# A nanobody against ribosomal protein L29

A tyrosine, with its broad ring and polar tip, stood in a helix near the start of the target, 50S ribosomal protein L29 from unclassified candidate division NC10. The site around it mixed proline-containing loops, methionines and charged side chains.

Target sequence: MAGIPGNPLGYARDIAEGNAPFTLLQLKMMTPEELKRVFANINIVLREVRTTAVVAHDIEGMRRRAHKLQRLNTALLLLGTHAKKLRIAL

Starting nanobody (VHH): EVQLVESGGGVVQPGGSLRLSCAASGFTLSTQNMYWYRQAAGIERELIASINRDGRTGYVDSVKGRFTISRDNSENTMYLQMNSLRAEDTGLYYCAALLSSRDAIGFYWGQGTLVTVSS

This is the structural model for those sequences.
Amino acid sequence: MAGIPGNPLGYARDIAEGNAPFTLLQLKMMTPEELKRVFANINIVLREVRTTAVVAHDIEGMRRRAHKLQRLNTALLLLGTHAKKLRIAL
Amino acid sequence: EVQLVESGGGVVQPGGSLRLSCAASGFTLSTQNMYWYRQAAGIERELIASINRDGRTGYVDSVKGRFTISRDNSENTMYLQMNSLRAEDTGLYYCAALLSSRDAIGFYWGQGTLVTVSS
């Protein structure tokens, strides 16, 4: 409601940047609806990162992109394992 | 604007107690998942305690039985009661919130409050 940012992808983007924690403890406190939404949002951000062009010879940009992909894929794996344990269809 | 402000840190002897506060503004604290993290020098921030919107709490093993997370909804404030403090509890303590609405989820940090446990 009031006080929540109007950026629906914010958490997923912060996960990609390494600016927000994403651990089993956070997942255990989420409702099935929240888990589904975080799953969808991580996939949206993952697609954004995969389809964004990186300029040739921008080594720093390539490393940042690789780190974002790693964080997002790790988050999806953790989330998928958690949802499977709870029998939640994502 | 979402804001989290920690207070109550200080210097304390081993075995002593401190109560940390996290004042929230820009959202209703009782409707969200709330957390305490701590960071010792040279170490990544670690989650130590949580309280969900349903009032269920969680703790890491190193603080179970010594630390208690709670909240006062009328004051929009979360607390961390820390008892039986040890030197290893020294660090910067942050409150954090995972804000959730119909359309958005975001994670927010406070600025931190320093706790020093020294003999």

That tyrosine was the target's Y11, with each chain numbered sequentially rather than by an antibody convention. All structures and binding effects here were inferred by computation, not observed. Each mutant was made from the best design so far and compared with it, and mutated positions always belong to the binder.

## The binder's three loops

The first mutant combined L to I at position 98, S to I at position 100 and S to D at position 101, and was disfavored by the calculation. These mutations brought beta-branched side chains and a negative charge into CDR3. Neither the mutant nor the starting design could be placed reliably on the target, so no contact explained the result.

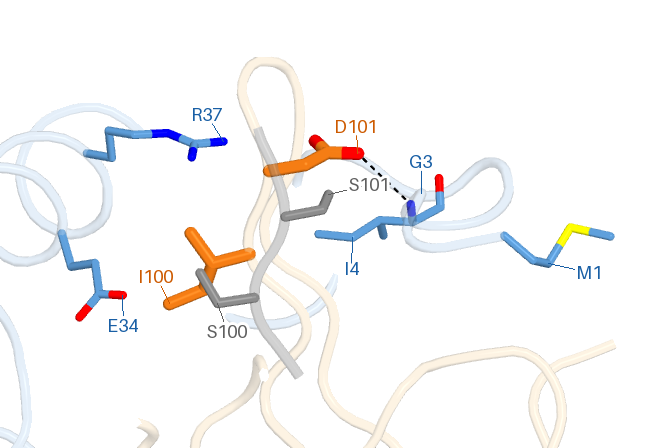
S to D at position 101 and S to I at position 100, with old side chains gray, new ones orange and target residues, including I4, E34 and R37, blue. Only one of the repeated predictions is pictured each time, with dashes for its possible hydrogen bonds; the text counts only contacts that most of the models share.

I to V at position 105 was predicted to weaken binding. It shortened a hydrophobic CDR3 side chain by one carbon, and the binding geometry remained uncertain.

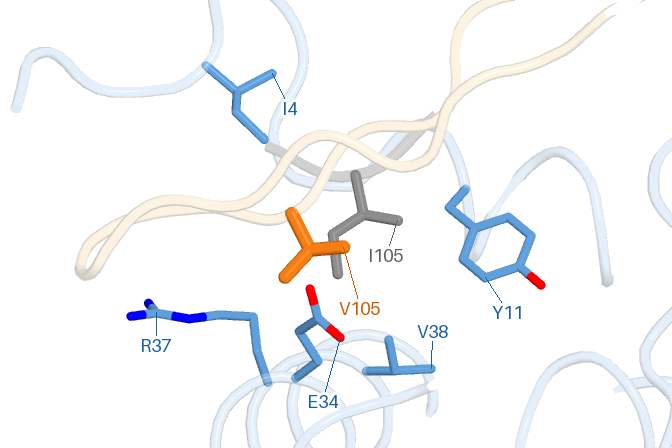
I to V at position 105, with target Y11, R37 and V38.

With F to I at position 27, the nanobody was less likely to bind, by the model. CDR1 lost an aromatic ring, though no partner for that ring could be assigned.

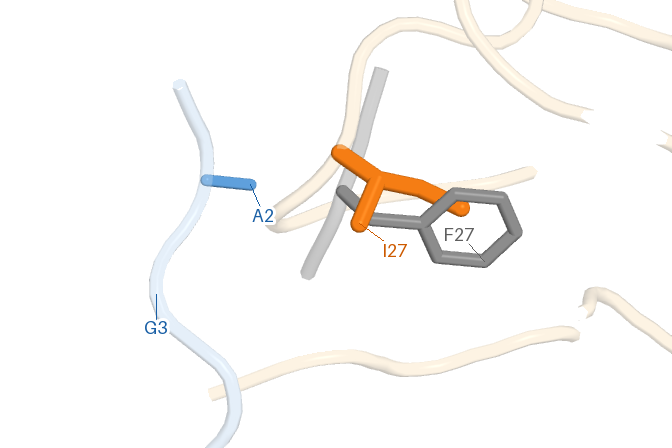
F to I at position 27, with target A2 and G3.

Y to D at position 35, R to Y at position 53 and L to F at position 98 were together disfavored by the calculation. All three loops changed and the net charge became more negative, but no dependable complex emerged to suggest a cause.

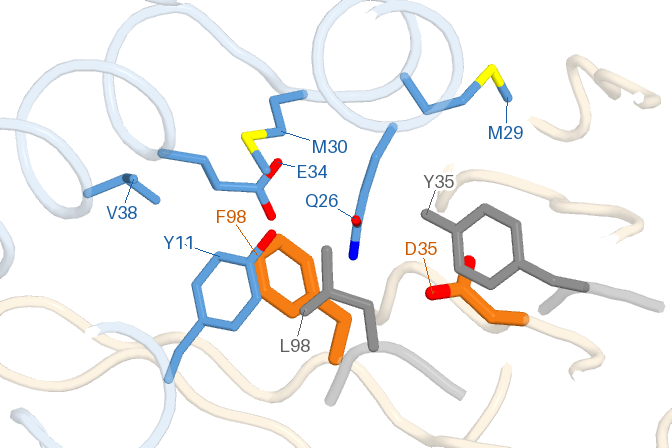
L to F at position 98 and Y to D at position 35, with target Y11, Q26, M29 and M30.

Combining N to M at position 52, R to H at position 53 and Y to V at position 108 was predicted to weaken binding. CDR2 gave up an amide and an arginine, and CDR3 a ring, with their contacts unresolved.

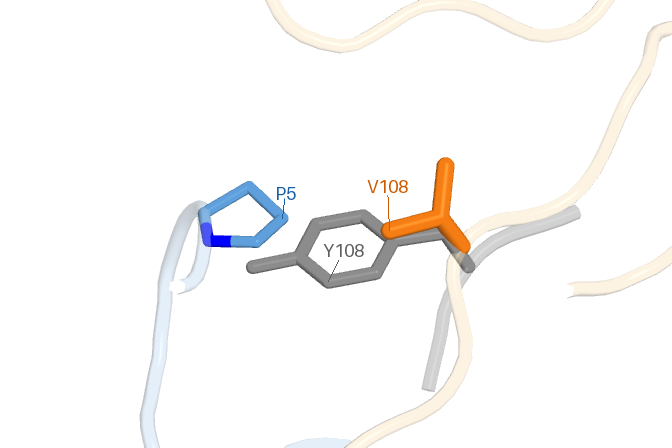
Y to V at position 108, with target P5 and the old binder laid onto the new pose.

On its own, R to Y at position 53 was also disfavored by the calculation. The lost positive charge may have mattered, although the structure was too uncertain to tell.

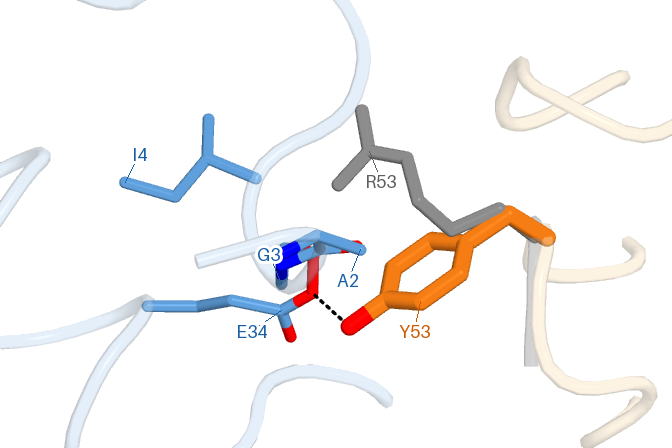
R to Y at position 53, with target I4 and E34 and the old binder laid onto the new pose.

S to G at position 100 made binding less likely, by the model. Glycine removes a hydroxyl and loosens the backbone, but without a settled pose neither effect could be blamed.

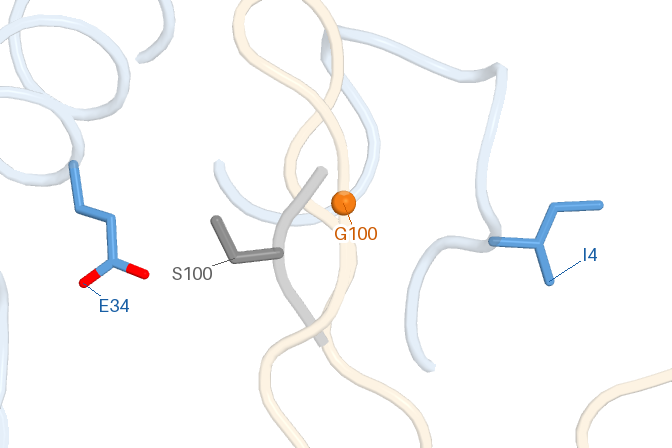
S to G at position 100, with target I4 and E34.

L to P at position 99 was predicted to weaken binding. Proline might have constrained CDR3 unfavorably, an inference from chemistry alone.

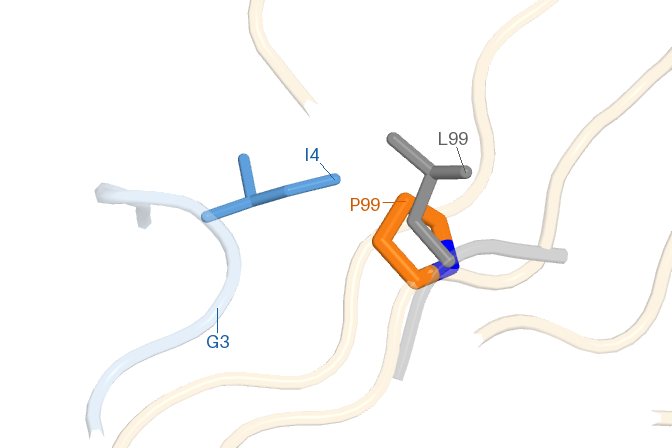
L to P at position 99, with target G3 and I4.

A mutant with L to K at position 98, S to K at position 100 and D to L at position 103 was disfavored by the calculation. Its more positive CDR3 found no convincing placement, and the starting sequence remained the best design so far.

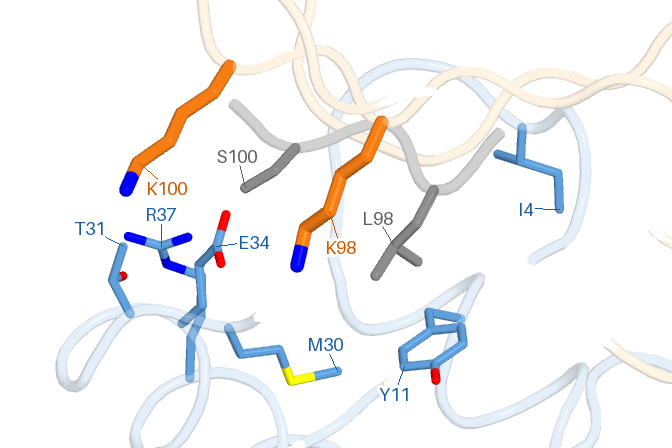
S to K at position 100 and L to K at position 98, with target Y11, M30, E34 and R37.

## The surface around target Y11 and R37

N to Y at position 33, S to T at position 101 and I to F at position 105 were together predicted to strengthen binding, and were carried forward. The model now gave a well-defined complex. The binder's F105 lay against target Y11, R37 and V38, while its backbone hydrogen-bonded to those of N7 and Y11. Binder T101 made a backbone hydrogen bond to R37. In CDR1, Y33 rested on target M29 and E34, hydrogen-bonding to E34 and the M29 backbone.

A phenyl ring plausibly suited a surface formed by a tyrosine, a valine and the hydrocarbon stem of an arginine. The gain, however, could not be assigned to any one mutation.

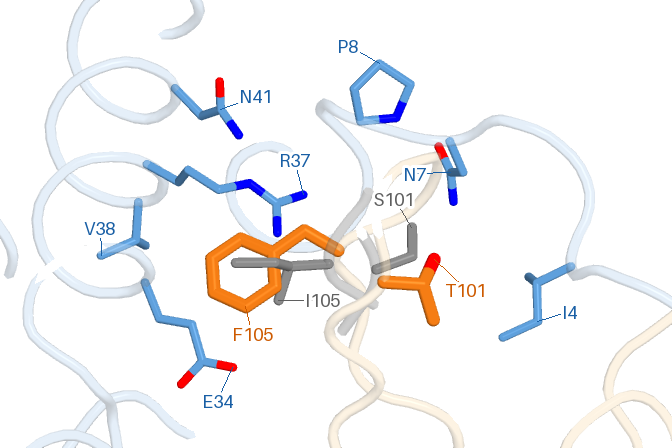
I to F at position 105 and S to T at position 101, with target N7, P8, R37 and V38.

The next mutant joined G to L at position 26, G to D at position 58 and A to Q at position 104; it was favored by the calculation and became the best design so far. Where binder G58 had lacked a steady partner, D58 formed a salt bridge with target K28. Q104 kept alanine's backbone hydrogen bond to target R37 and reached I4 and N7, whereas L26 only grazed I4. Elsewhere, binder F105 gained contact with target P8, and binder W109 lost contact with P21. Charge pairing and glutamine's longer reach were both plausible contributors.

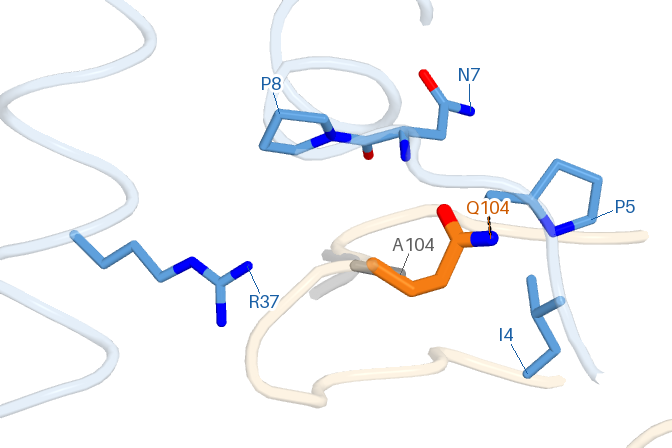
A to Q at position 104, with target I4, N7 and R37.

Y to S at position 33, T to S at position 101 and F to Y at position 107 made the nanobody far less likely to bind, by the model. The complex lost its defined arrangement. Serine probably could not cover target M29 as Y33 had, and the hydroxyl added at 107 may have fitted poorly where phenylalanine had met target Y11, A20 and P21. Neither effect was separated from the loss of a methyl group at 101.

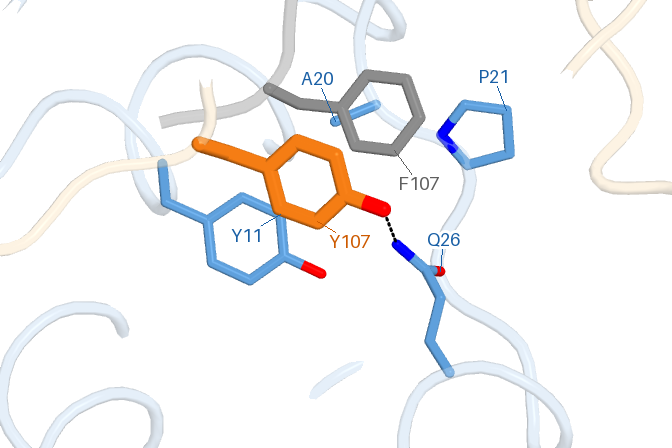
F to Y at position 107, with target Y11, A20, P21 and Q26.

R to P at position 102 left predicted binding essentially unchanged and was not kept. Proline preserved the backbone hydrogen bond to target R37, and binder L26 settled against target I4. The arginine side chain at 102 therefore seemed to contribute little.

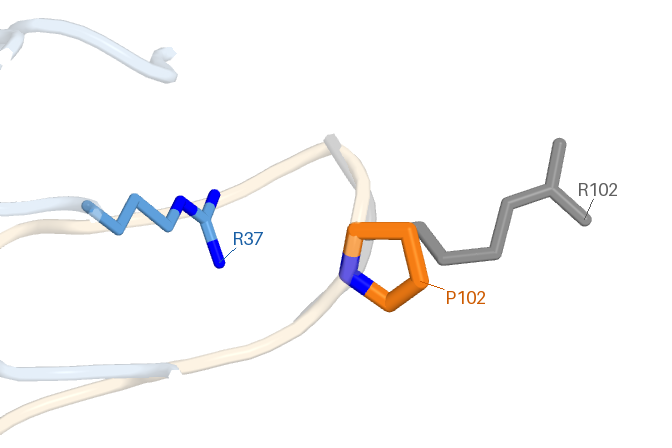
R to P at position 102, with target R37.

F to I at position 27, R to Y at position 53 and F to L at position 105 were strongly disfavored by the calculation, leaving no reliable pose. Beforehand, F27 had touched target I4, R53 had formed a salt bridge with target E34, and F105 had nestled among target P8, Y11, R37 and V38. Losing either ring or the charge pair could have contributed.

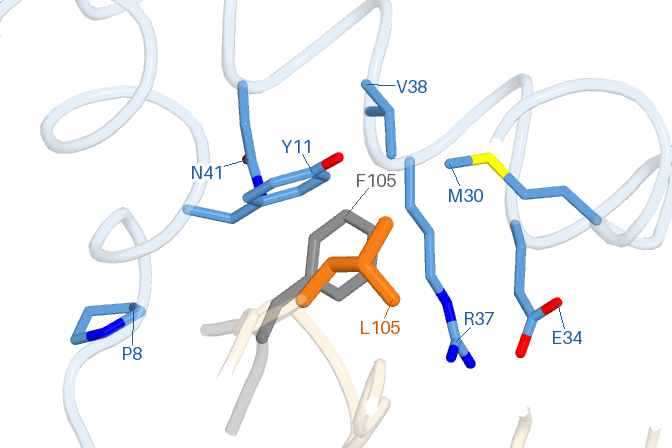
F to L at position 105, with target P8, Y11, R37 and V38.

G to V at position 106 was predicted to strengthen binding and was retained. Glycine had merely brushed target G10 and Y11, whereas valine packed against N7 and G10. The binder's L26, Q104 and W109 also gained packing with target I4, G6 and P21, respectively. Valine may have both filled spare space and steadied CDR3.

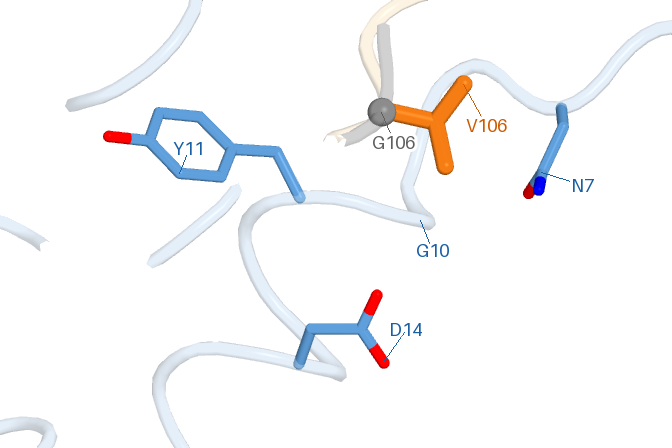
G to V at position 106, with target N7, G10, Y11 and D14.

## The patch around target M29 and M30

Y to L at position 33 was favored by the calculation and carried forward. Leucine gave up tyrosine's hydrogen bonds and its contact with target E34, but kept M29 and added M30. Binder D58 now also touched M29, and binder S100 switched its hydrogen bond from target E34 to R37. A nonpolar fit to the methionines, along with these adjustments, apparently outweighed the lost polar contacts.

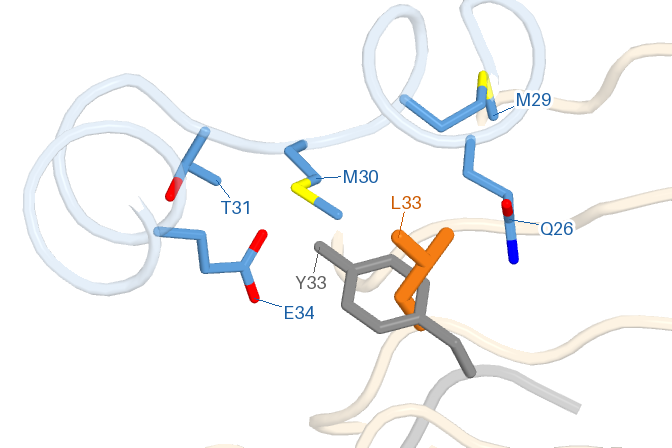
Y to L at position 33, with target M29, M30 and E34.

S to T at position 50, D to S at position 58 and L to K at position 98 were predicted to weaken binding greatly, and were discarded. The nanobody's placement became uncertain again. S50 had only skimmed target M29, but D58 had paired with target K28, and L98 had lain against target Y11 and M30. Removing the salt bridge and putting a charge on a hydrophobic patch were likely costs, though neither was tested alone.

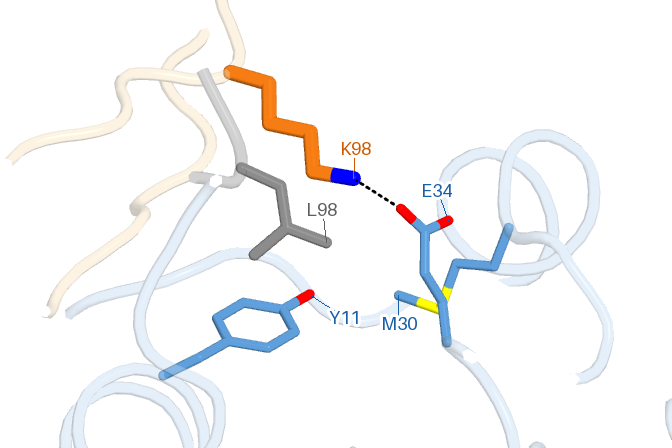
L to K at position 98, with target Y11, M30 and E34.

## The interface as a whole

The best design overall carried L26, L33, D58, T101, Q104, F105 and V106. By the model, it was far more likely to bind than the starting nanobody, and its interface was predicted with confidence.

Final sequence: EVQLVESGGGVVQPGGSLRLSCAASLFTLSTQLMYWYRQAAGIERELIASINRDGRTDYVDSVKGRFTISRDNSENTMYLQMNSLRAEDTGLYYCAALLSTRDQFVFYWGQGTLVTVSS

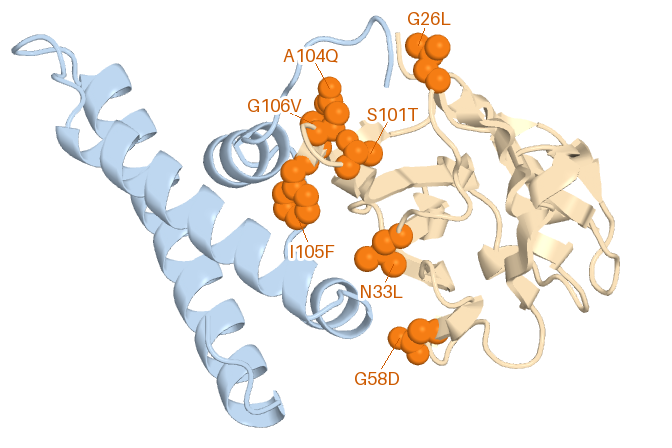
The whole final complex, with the target pale blue, the binder pale orange and side chains that differ from the start as orange spheres.

The predictions favored a hydrophobic center around target Y11, supplied by the binder's aromatic F105 and F107 and aliphatic L98, with leucine at 33 covering the target's methionines. CDR3 also bonded through its backbone: positions 101, 102 and 104 to target R37, and 103 and 105 to target N7. Valine was preferred to glycine at 106 and, like Q104, lay against N7, while position 102 tolerated proline.

Around this center, the favored design matched charges, pairing binder R53 with target E34 and binder D58 with target K28. The binder's Y35, Y37, L47 and W109 extended the interface over target P21, L25 and Q26.

The calculations argued against mutants that removed those charges, put lysine at 98 or serine at 33, or replaced the phenylalanines at 105 and 107, although most of that evidence came from combined mutations.